The starting design is an antibody Fv that sits against a helical surface of its target, the transposase for an insertion sequence element. All structures and binding effects described here are computed, and none has been measured.

Target sequence: MEYKSTRHAKYLCNYHFVWIPKYRRKVLTGEIAEYTKEVLRTIAEELGCEVLALEVMPDHIHLFVNCPPRYAPSYLANYFKGKSARLILKKFPELKKATNGKLWTRSYFVSTSGNISSETIKKYIEEQWVKEGEED

Starting design: VH: QVQLQESGPGLVKPSETLSLTCTVSGGSISSYHWSWIRQPPGKGLEWIGYIDYKGSAEYNPSLKSRVTISVDTSKKQFSLKLSSVTAADTAVYYCAREGVLFQDDAFDIWGQGTMVTVSS VL: QSALTQPASVSGSPGQSITISCTGTSSDVVGLAFLSWYQQHPGKAPKFMIYDVSKRPSGVSNRFSGSKSGNTASLTISGLQAEDEADYYCSSVTDSTTLAFGGGTKLTVL

Predicted starting complex, target first:
Amino acid sequence: MEYKSTRHAKYLCNYHFVWIPKYRRKVLTGEIAEYTKEVLRTIAEELGCEVLALEVMPDHIHLFVNCPPRYAPSYLANYFKGKSARLILKKFPELKKATNGKLWTRSYFVSTSGNISSETIKKYIEEQWVKEGEED
Amino acid sequence: QVQLQESGPGLVKPSETLSLTCTVSGGSISSYHWSWIRQPPGKGLEWIGYIDYKGSAEYNPSLKSRVTISVDTSKKQFSLKLSSVTAADTAVYYCAREGVLFQDDAFDIWGQGTMVTVSS
Amino acid sequence: QSALTQPASVSGSPGQSITISCTGTSSDVVGLAFLSWYQQHPGKAPKFMIYDVSKRPSGVSNRFSGSKSGNTASLTISGLQAEDEADYYCSSVTDSTTLAFGGGTKLTVL
Repeated sequence: MEYKSTRHAKYLCNYHFVWIPKYRRKVLTGEIAEYTKEVLRTIAEELGCEVLALEVMPDHIHLFVNCPPRYAPSYLANYFKGKSARLILKKFPELKKATNGKLWTRSYFVSTSGNISSETIKKYIEEQWVKEGEED
Repeated sequence: QVQLQESGPGLVKPSETLSLTCTVSGGSISSYHWSWIRQPPGKGLEWIGYIDYKGSAEYNPSLKSRVTISVDTSKKQFSLKLSSVTAADTAVYYCAREGVLFQDDAFDIWGQGTMVTVSS
Repeated sequence: QSALTQPASVSGSPGQSITISCTGTSSDVVGLAFLSWYQQHPGKAPKFMIYDVSKRPSGVSNRFSGSKSGNTASLTISGLQAEDEADYYCSSVTDSTTLAFGGGTKLTVL
């Protein structure tokens, strides 16, 4: 597929998002992981975004999307995280205890680079773990 | 085709417990949340609470101290008990199904409603 | 007192467009994201009209549309008809586990 005319703007709006469950709980497994994937893909379709890659690991989300240029990355992150949190916590109410009622941490990682190193992702995740511990 | 039908006494004495049952026919109760909603005569709709087929319930904070919602999966029924009723609890009571995914938190199927009067 | 504020009444003439508002108290970006609308004729159960702010269930006329700006959702009815005369309610999540209805809006078709 050629991306040389109308798709140039679409190509320039690629985002890597990474975020984690509250307290970095390893809760995104089994049915919860499968539902999380379904929800995030459905949200992407609603926004007119194309999912380029989606990884749901037990303790983090890695979402790579191409989105319309009208959306700021902070808006996208809040929309994905907020809407998915409501849907997931309502379907799996047992998660409320593990996450103290808030599925995700407040923060997220975003990059416009097409390639993000495993080391960069690991550093982000480890930094959030330390910060969550200090809040307690 | 999924249908909901409310049943129970239409007259309840003050201080007693209002008890209603919603029977689900034509479908599964799994994967859905089931709500009770009420409407006093001439007034607006008020959400009471919901339950899922596993028995996990959430209630309107204003009613939480007096409300219990329960489910009987073998009979495909969910029930409402509202204790210590007063005249203010006189209303049409509806049961409703919440949808799935983006229809979650929306009431896609309603029963016809049943009038409950609280009077001496 | 409702957490979702609707006008008590609105009116319009056949063929016109009218809008019914539903205002929440939340200021976050995703507030009212699960907002739904219901139509209720006298003596009948509410009818499911709009979900997730702007989506129509199967069988609902495209004369009904939903939108949101900030913490205010709107139901717009175009090509107003006599049968649209009814009460209209919004419903949304107001806290993490609490659902609420707006106070309702009586639509009169003149």

Numbering runs sequentially along each chain, without an antibody scheme. Binder residues are marked VH or VL, and all others belong to the target.

Target Lys90 forms salt bridges with VH Glu98, Asp104 and Asp105 in CDR-H3, while VH His33 and Tyr50 lie against it. VH Asp105 also pairs with Arg86, and VH Glu58 with Lys96. VH Leu101 and Phe102 rest along the target stretch from Tyr35 to Glu46. VL Val29, Val30, Phe34 and Val93 cover residues between Tyr75 and Leu87, and VL Asp52 and Lys55 pair with target Lys83 and Glu46, respectively. This design is the current lead, and each mutant is built on and compared with whichever design holds that place.

The first mutant carries VH D105E, and predicted binding is reduced. The aspartate bridges Arg86 and Lys90, whereas the glutamate version cannot be placed reliably on the target. The charge is the same, so the extra methylene probably puts the carboxylate in a less useful spot.

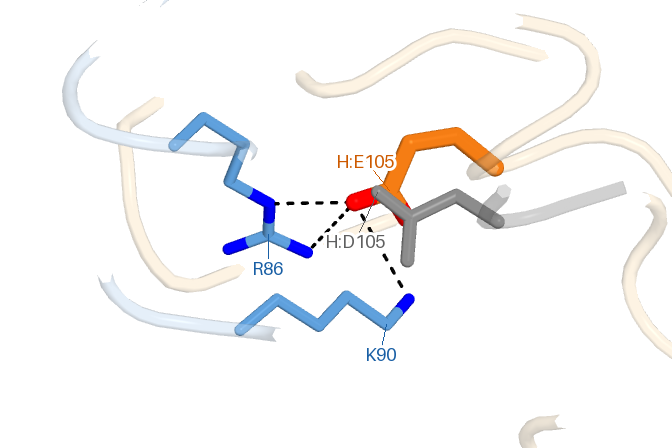
VH D105E beside target Arg86 and Lys90, with the old side chain in gray, the new one in orange and target residues in blue. Dashes in these pictures mark polar contacts in a single prediction; the text goes by what most predictions agree on, which may be fewer bonds.

Combining VH D105L with VL S96F makes the modelled interaction much weaker. Leucine cannot form the aspartate's salt bridges, and phenylalanine adds bulk at a CDR-L3 site that had no lasting target contact. Losing the charge is a plausible cause, but no dependable pose emerges and neither substitution is tested alone.

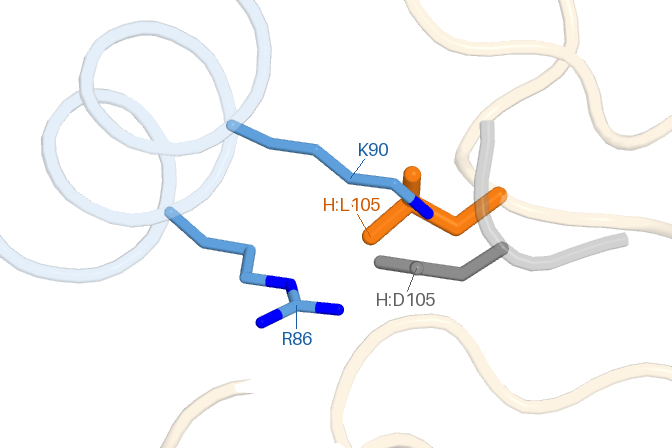
VH D105L near target Arg86 and Lys90, with the mutant laid onto the earlier design's pose.

A mutant with VH S56Y and VL F34E comes out far behind in the prediction. VH Ser56 in CDR-H2 only grazes Pro93, while VL Phe34 in CDR-L1 lies against Lys83, Arg86 and Leu87. An acid might seem suited to those basic neighbours, but lysine and arginine also have hydrocarbon stems that a ring can cover. The mutant's placement is uncertain, and either substitution could contribute.

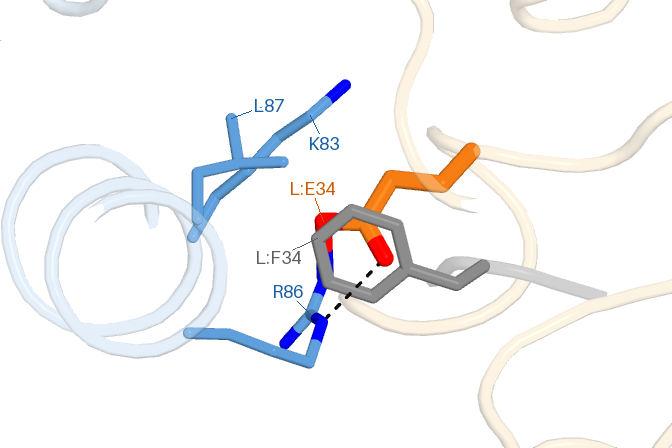
VL F34E with target Lys83, Arg86 and Leu87.

VL V30G, in CDR-L1, is predicted to be very harmful. The valine fits against target Gly82, whose lack of a side chain allows a close approach to the helix. With glycine in the binder as well, no convincing bound arrangement appears. The substitution probably removes a snug fit and may also loosen the loop.

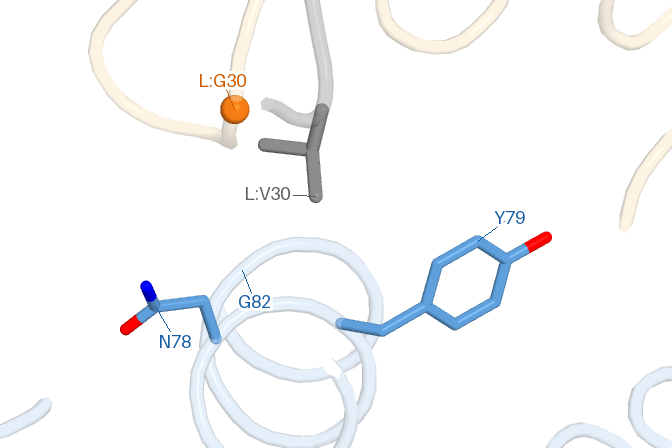
VL V30G with target Asn78, Tyr79 and Gly82.

With VL F34Q alone, predicted binding is greatly reduced and the Fv's position becomes uncertain. Glutamine is neutral, so the loss here needs no added charge. Taken with the earlier glutamate mutant, this suggests that Lys83, Arg86 and Leu87 favor a broad nonpolar face over a flexible polar side chain.

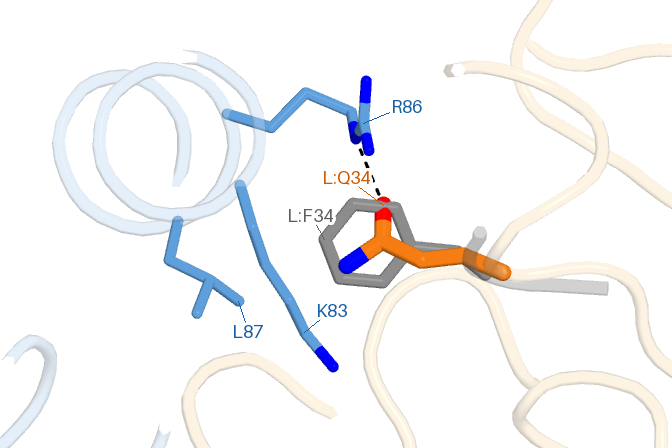
VL F34Q beside target Lys83, Arg86 and Leu87.

The next mutant joins VH D104A to VL K55Y, and predicted binding is improved. VH Asp104 lay against Leu87 and formed a salt bridge with Lys90, whereas alanine merely brushes Leu87. In CDR-L2, VL Tyr55 rests against Glu46 in place of the lysine's salt bridge, and elsewhere VL Val29 loses contact with Tyr75. Lys90 may already have enough acidic partners, and exposed salt bridges often barely repay the cost of shedding water. The gain cannot be assigned to either substitution, and both are carried forward in what is now the current lead.

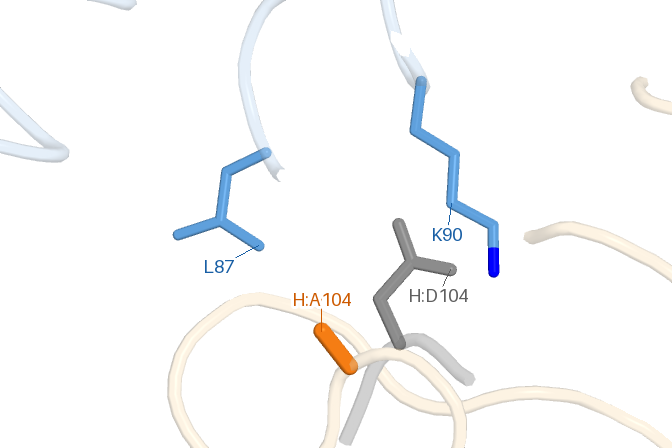
VH D104A with target Leu87 and Lys90.

VH Y50E together with VH S56W leaves predicted binding essentially unchanged. In CDR-H2, VH Glu50 exchanges the tyrosine's packing against Lys90 for a salt bridge, and VH Trp56 covers Pro93 and Glu94, where serine hardly reached. The new contacts may only repay what is given up, or the two substitutions may offset each other. Neither is kept.

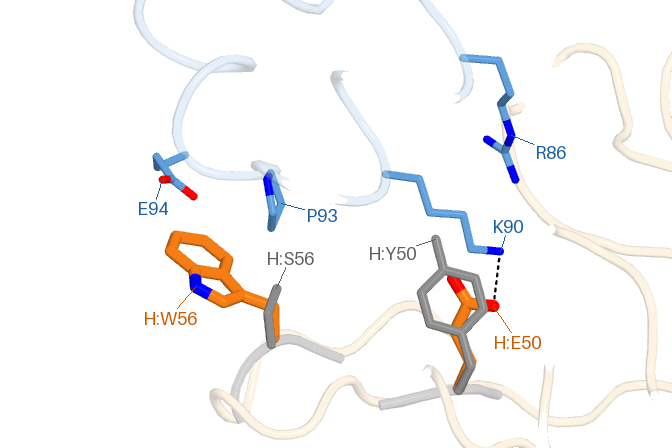
VH Y50E and VH S56W with target Arg86, Lys90, Pro93 and Glu94.

The CDR-H1 substitution VH H33D weakens the modelled interaction sharply. In the current lead, the histidine lies against Lys90 and hydrogen bonds to its backbone. Aspartate stays in contact and gains a salt bridge, but that hydrogen bond disappears, as does the one from the VL Thr97 backbone to Arg86. These precisely directed bonds seem to be worth more than another acid near Lys90.

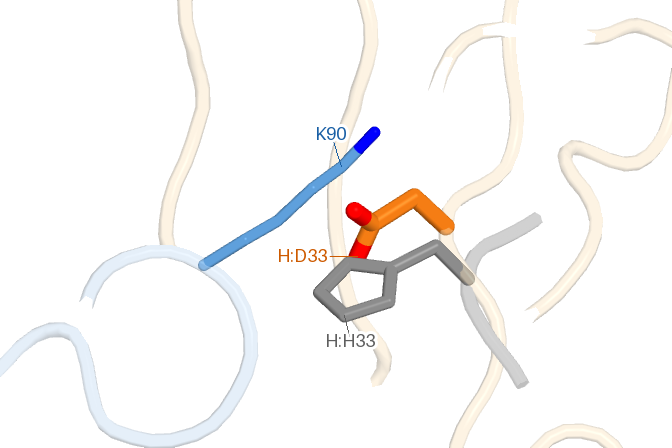
VH H33D beside target Lys90.

Pairing VH S56M with VL T97R is predicted to be harmful. Methionine makes fuller contact with Pro93 than serine does. In CDR-L3, however, VL Arg97 loses the backbone hydrogen bond to target Arg86 and only skims that residue. Repulsion between the arginines could be responsible, although the pair does not isolate it.

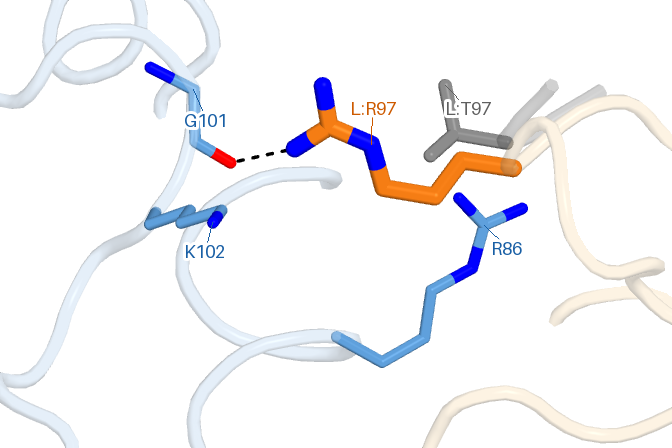
VL T97R with target Arg86, Gly101 and Lys102.

VH D52Y comes out behind in the prediction. This CDR-H2 aspartate has no persistent contact with the target, and tyrosine adds packing against Lys91. The contacts do not explain the loss.

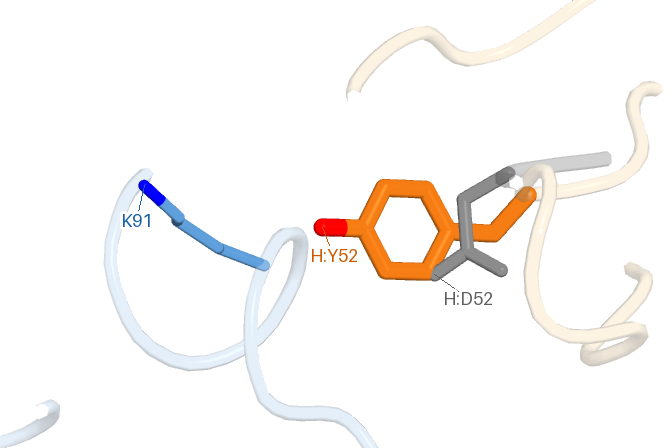
VH D52Y beside target Lys91.

VH F102I with the reversion VL Y55K comes out about level in the prediction. In the current lead, VH Phe102 meets Thr42 and Glu46, and VL Tyr55 also meets Glu46. Neither replacement holds a stable contact, and the salt bridge from VL Asp52 to Lys83 goes too. It is unclear why these losses cost so little. The current lead stays, keeping VH Phe102 and VL Tyr55.

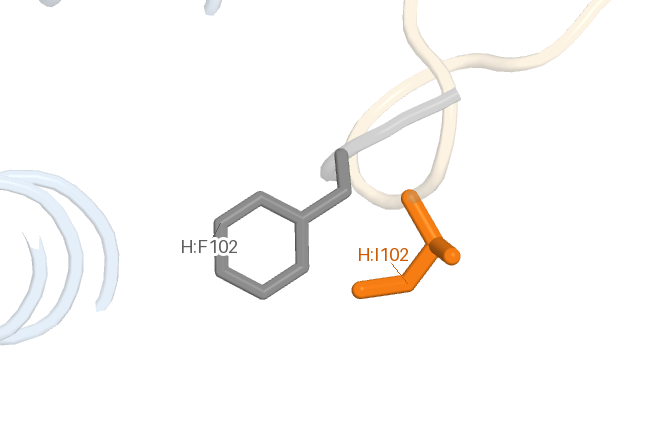
VH F102I, with the old binder laid onto the new pose and no target residue close enough to draw.

When VH F102T is combined with VL V93Y, predicted binding falls steeply. Threonine puts a small polar side chain where the ring met Thr42 and Glu46, and tyrosine puts a large one where the CDR-L3 valine met Arg86. Lost packing or crowding could each matter, but there is no trustworthy pose to show which.

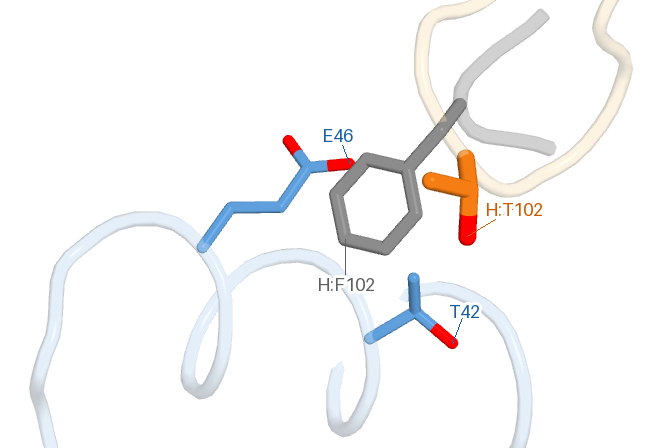
VH F102T with target Thr42 and Glu46.

A mutant carrying VH H33D and VH E98Q is predicted to bind far more weakly than the current lead. VH Asp33 forms a salt bridge with Lys90 but lacks the histidine's packing and hydrogen bond, while VH Gln98 trades the glutamate's salt bridge for a glancing touch. VH Leu101 gains contact with Val39, and the VL Thr97 bond to Arg86 is lost again. Removing a nearby acid thus does not rescue VH H33D, which suggests that excess charge is not its only problem. The separate effect of VH E98Q remains unknown.

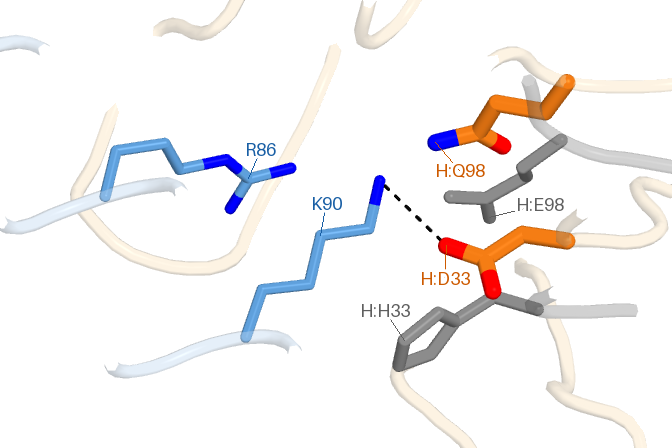
VH H33D and VH E98Q with target Arg86 and Lys90.

With VH F102L, the modelled interaction gets stronger. Leucine keeps the phenylalanine's contacts with Thr42 and Glu46, and VL Val29 regains its contact with Tyr75. Leucine is smaller than phenylalanine and branches farther from the backbone than isoleucine or threonine, so it may reach the helix while letting the Fv settle more comfortably. This mutant becomes the current lead.

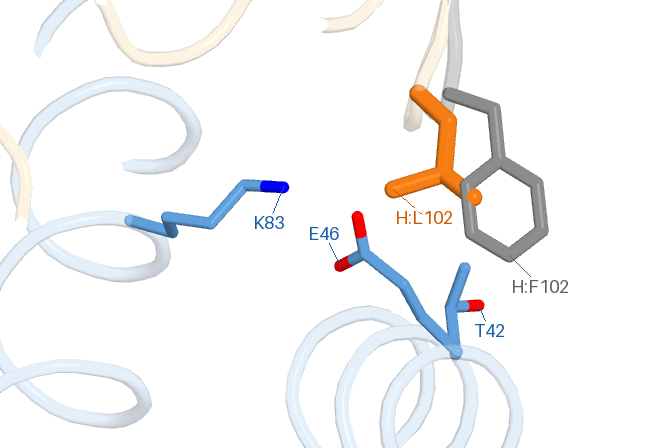
VH F102L with target Thr42, Glu46 and Lys83.

VH D105K reduces predicted binding by a wide margin. A positive side chain replaces the acid that paired with Arg86 and Lys90, and the complex has no well-defined arrangement. Attraction has most likely turned into repulsion.

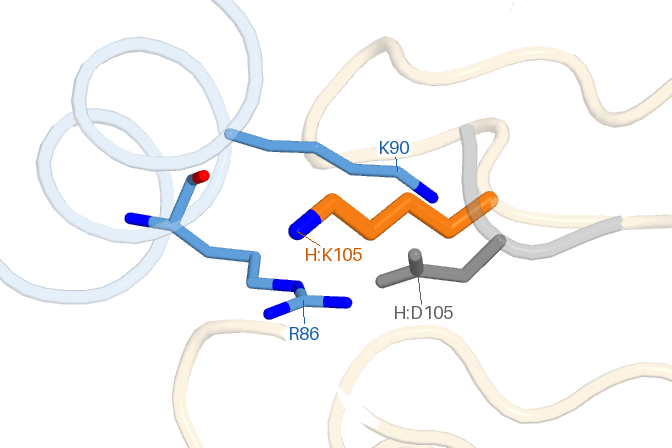
VH D105K near target Arg86 and Lys90, with the mutant laid onto the earlier design's pose.

The best design overall carries VH D104A, VH F102L and VL K55Y. It comes out far ahead of the starting design in the prediction, and its interface is modelled with confidence.

Final design: VH: QVQLQESGPGLVKPSETLSLTCTVSGGSISSYHWSWIRQPPGKGLEWIGYIDYKGSAEYNPSLKSRVTISVDTSKKQFSLKLSSVTAADTAVYYCAREGVLLQADAFDIWGQGTMVTVSS VL: QSALTQPASVSGSPGQSITISCTGTSSDVVGLAFLSWYQQHPGKAPKFMIYDVSYRPSGVSNRFSGSKSGNTASLTISGLQAEDEADYYCSSVTDSTTLAFGGGTKLTVL

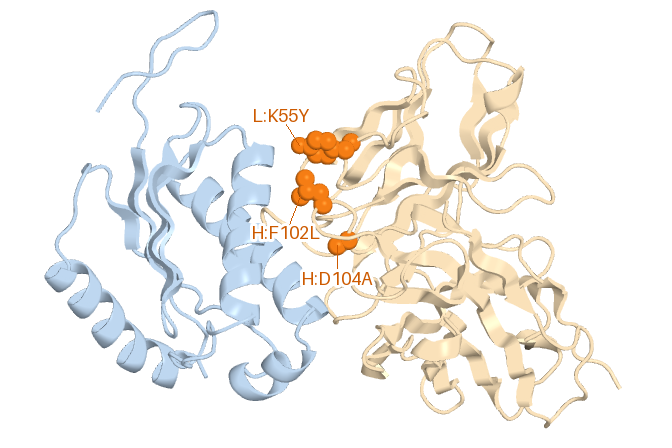
The whole final complex, with the target in pale blue, the binder in pale orange and the side chains that differ from the start as orange spheres.

Against this target, the predictions favor carefully placed polar groups around Arg86 and Lys90. VH position 105 prefers the short acid aspartate, since every replacement tried falls behind, even glutamate. VH position 33 favors histidine, with its bond to the Lys90 backbone. The VH Glu98 salt bridge to Lys90 and the contacts of VL Val93 and Thr97 with Arg86 also look worth keeping, though they are tested only in paired substitutions.

Around that centre, the predictions favor well-fitted nonpolar surfaces: an aromatic ring at VL position 34 over Lys83, Arg86 and Leu87, valine at VL position 30 against Tyr79 and Gly82, and leucine at VH position 102 against Thr42 and Glu46. Alanine at VH position 104 and tyrosine at VL position 55 are favored as a pair. The predictions argue against lengthening or reversing the acid at VH position 105, putting an acid at VH position 33, and stripping nonpolar side chains from CDR-L1. They also give little reason to add a salt bridge or a bulky contact simply because a target residue is within reach.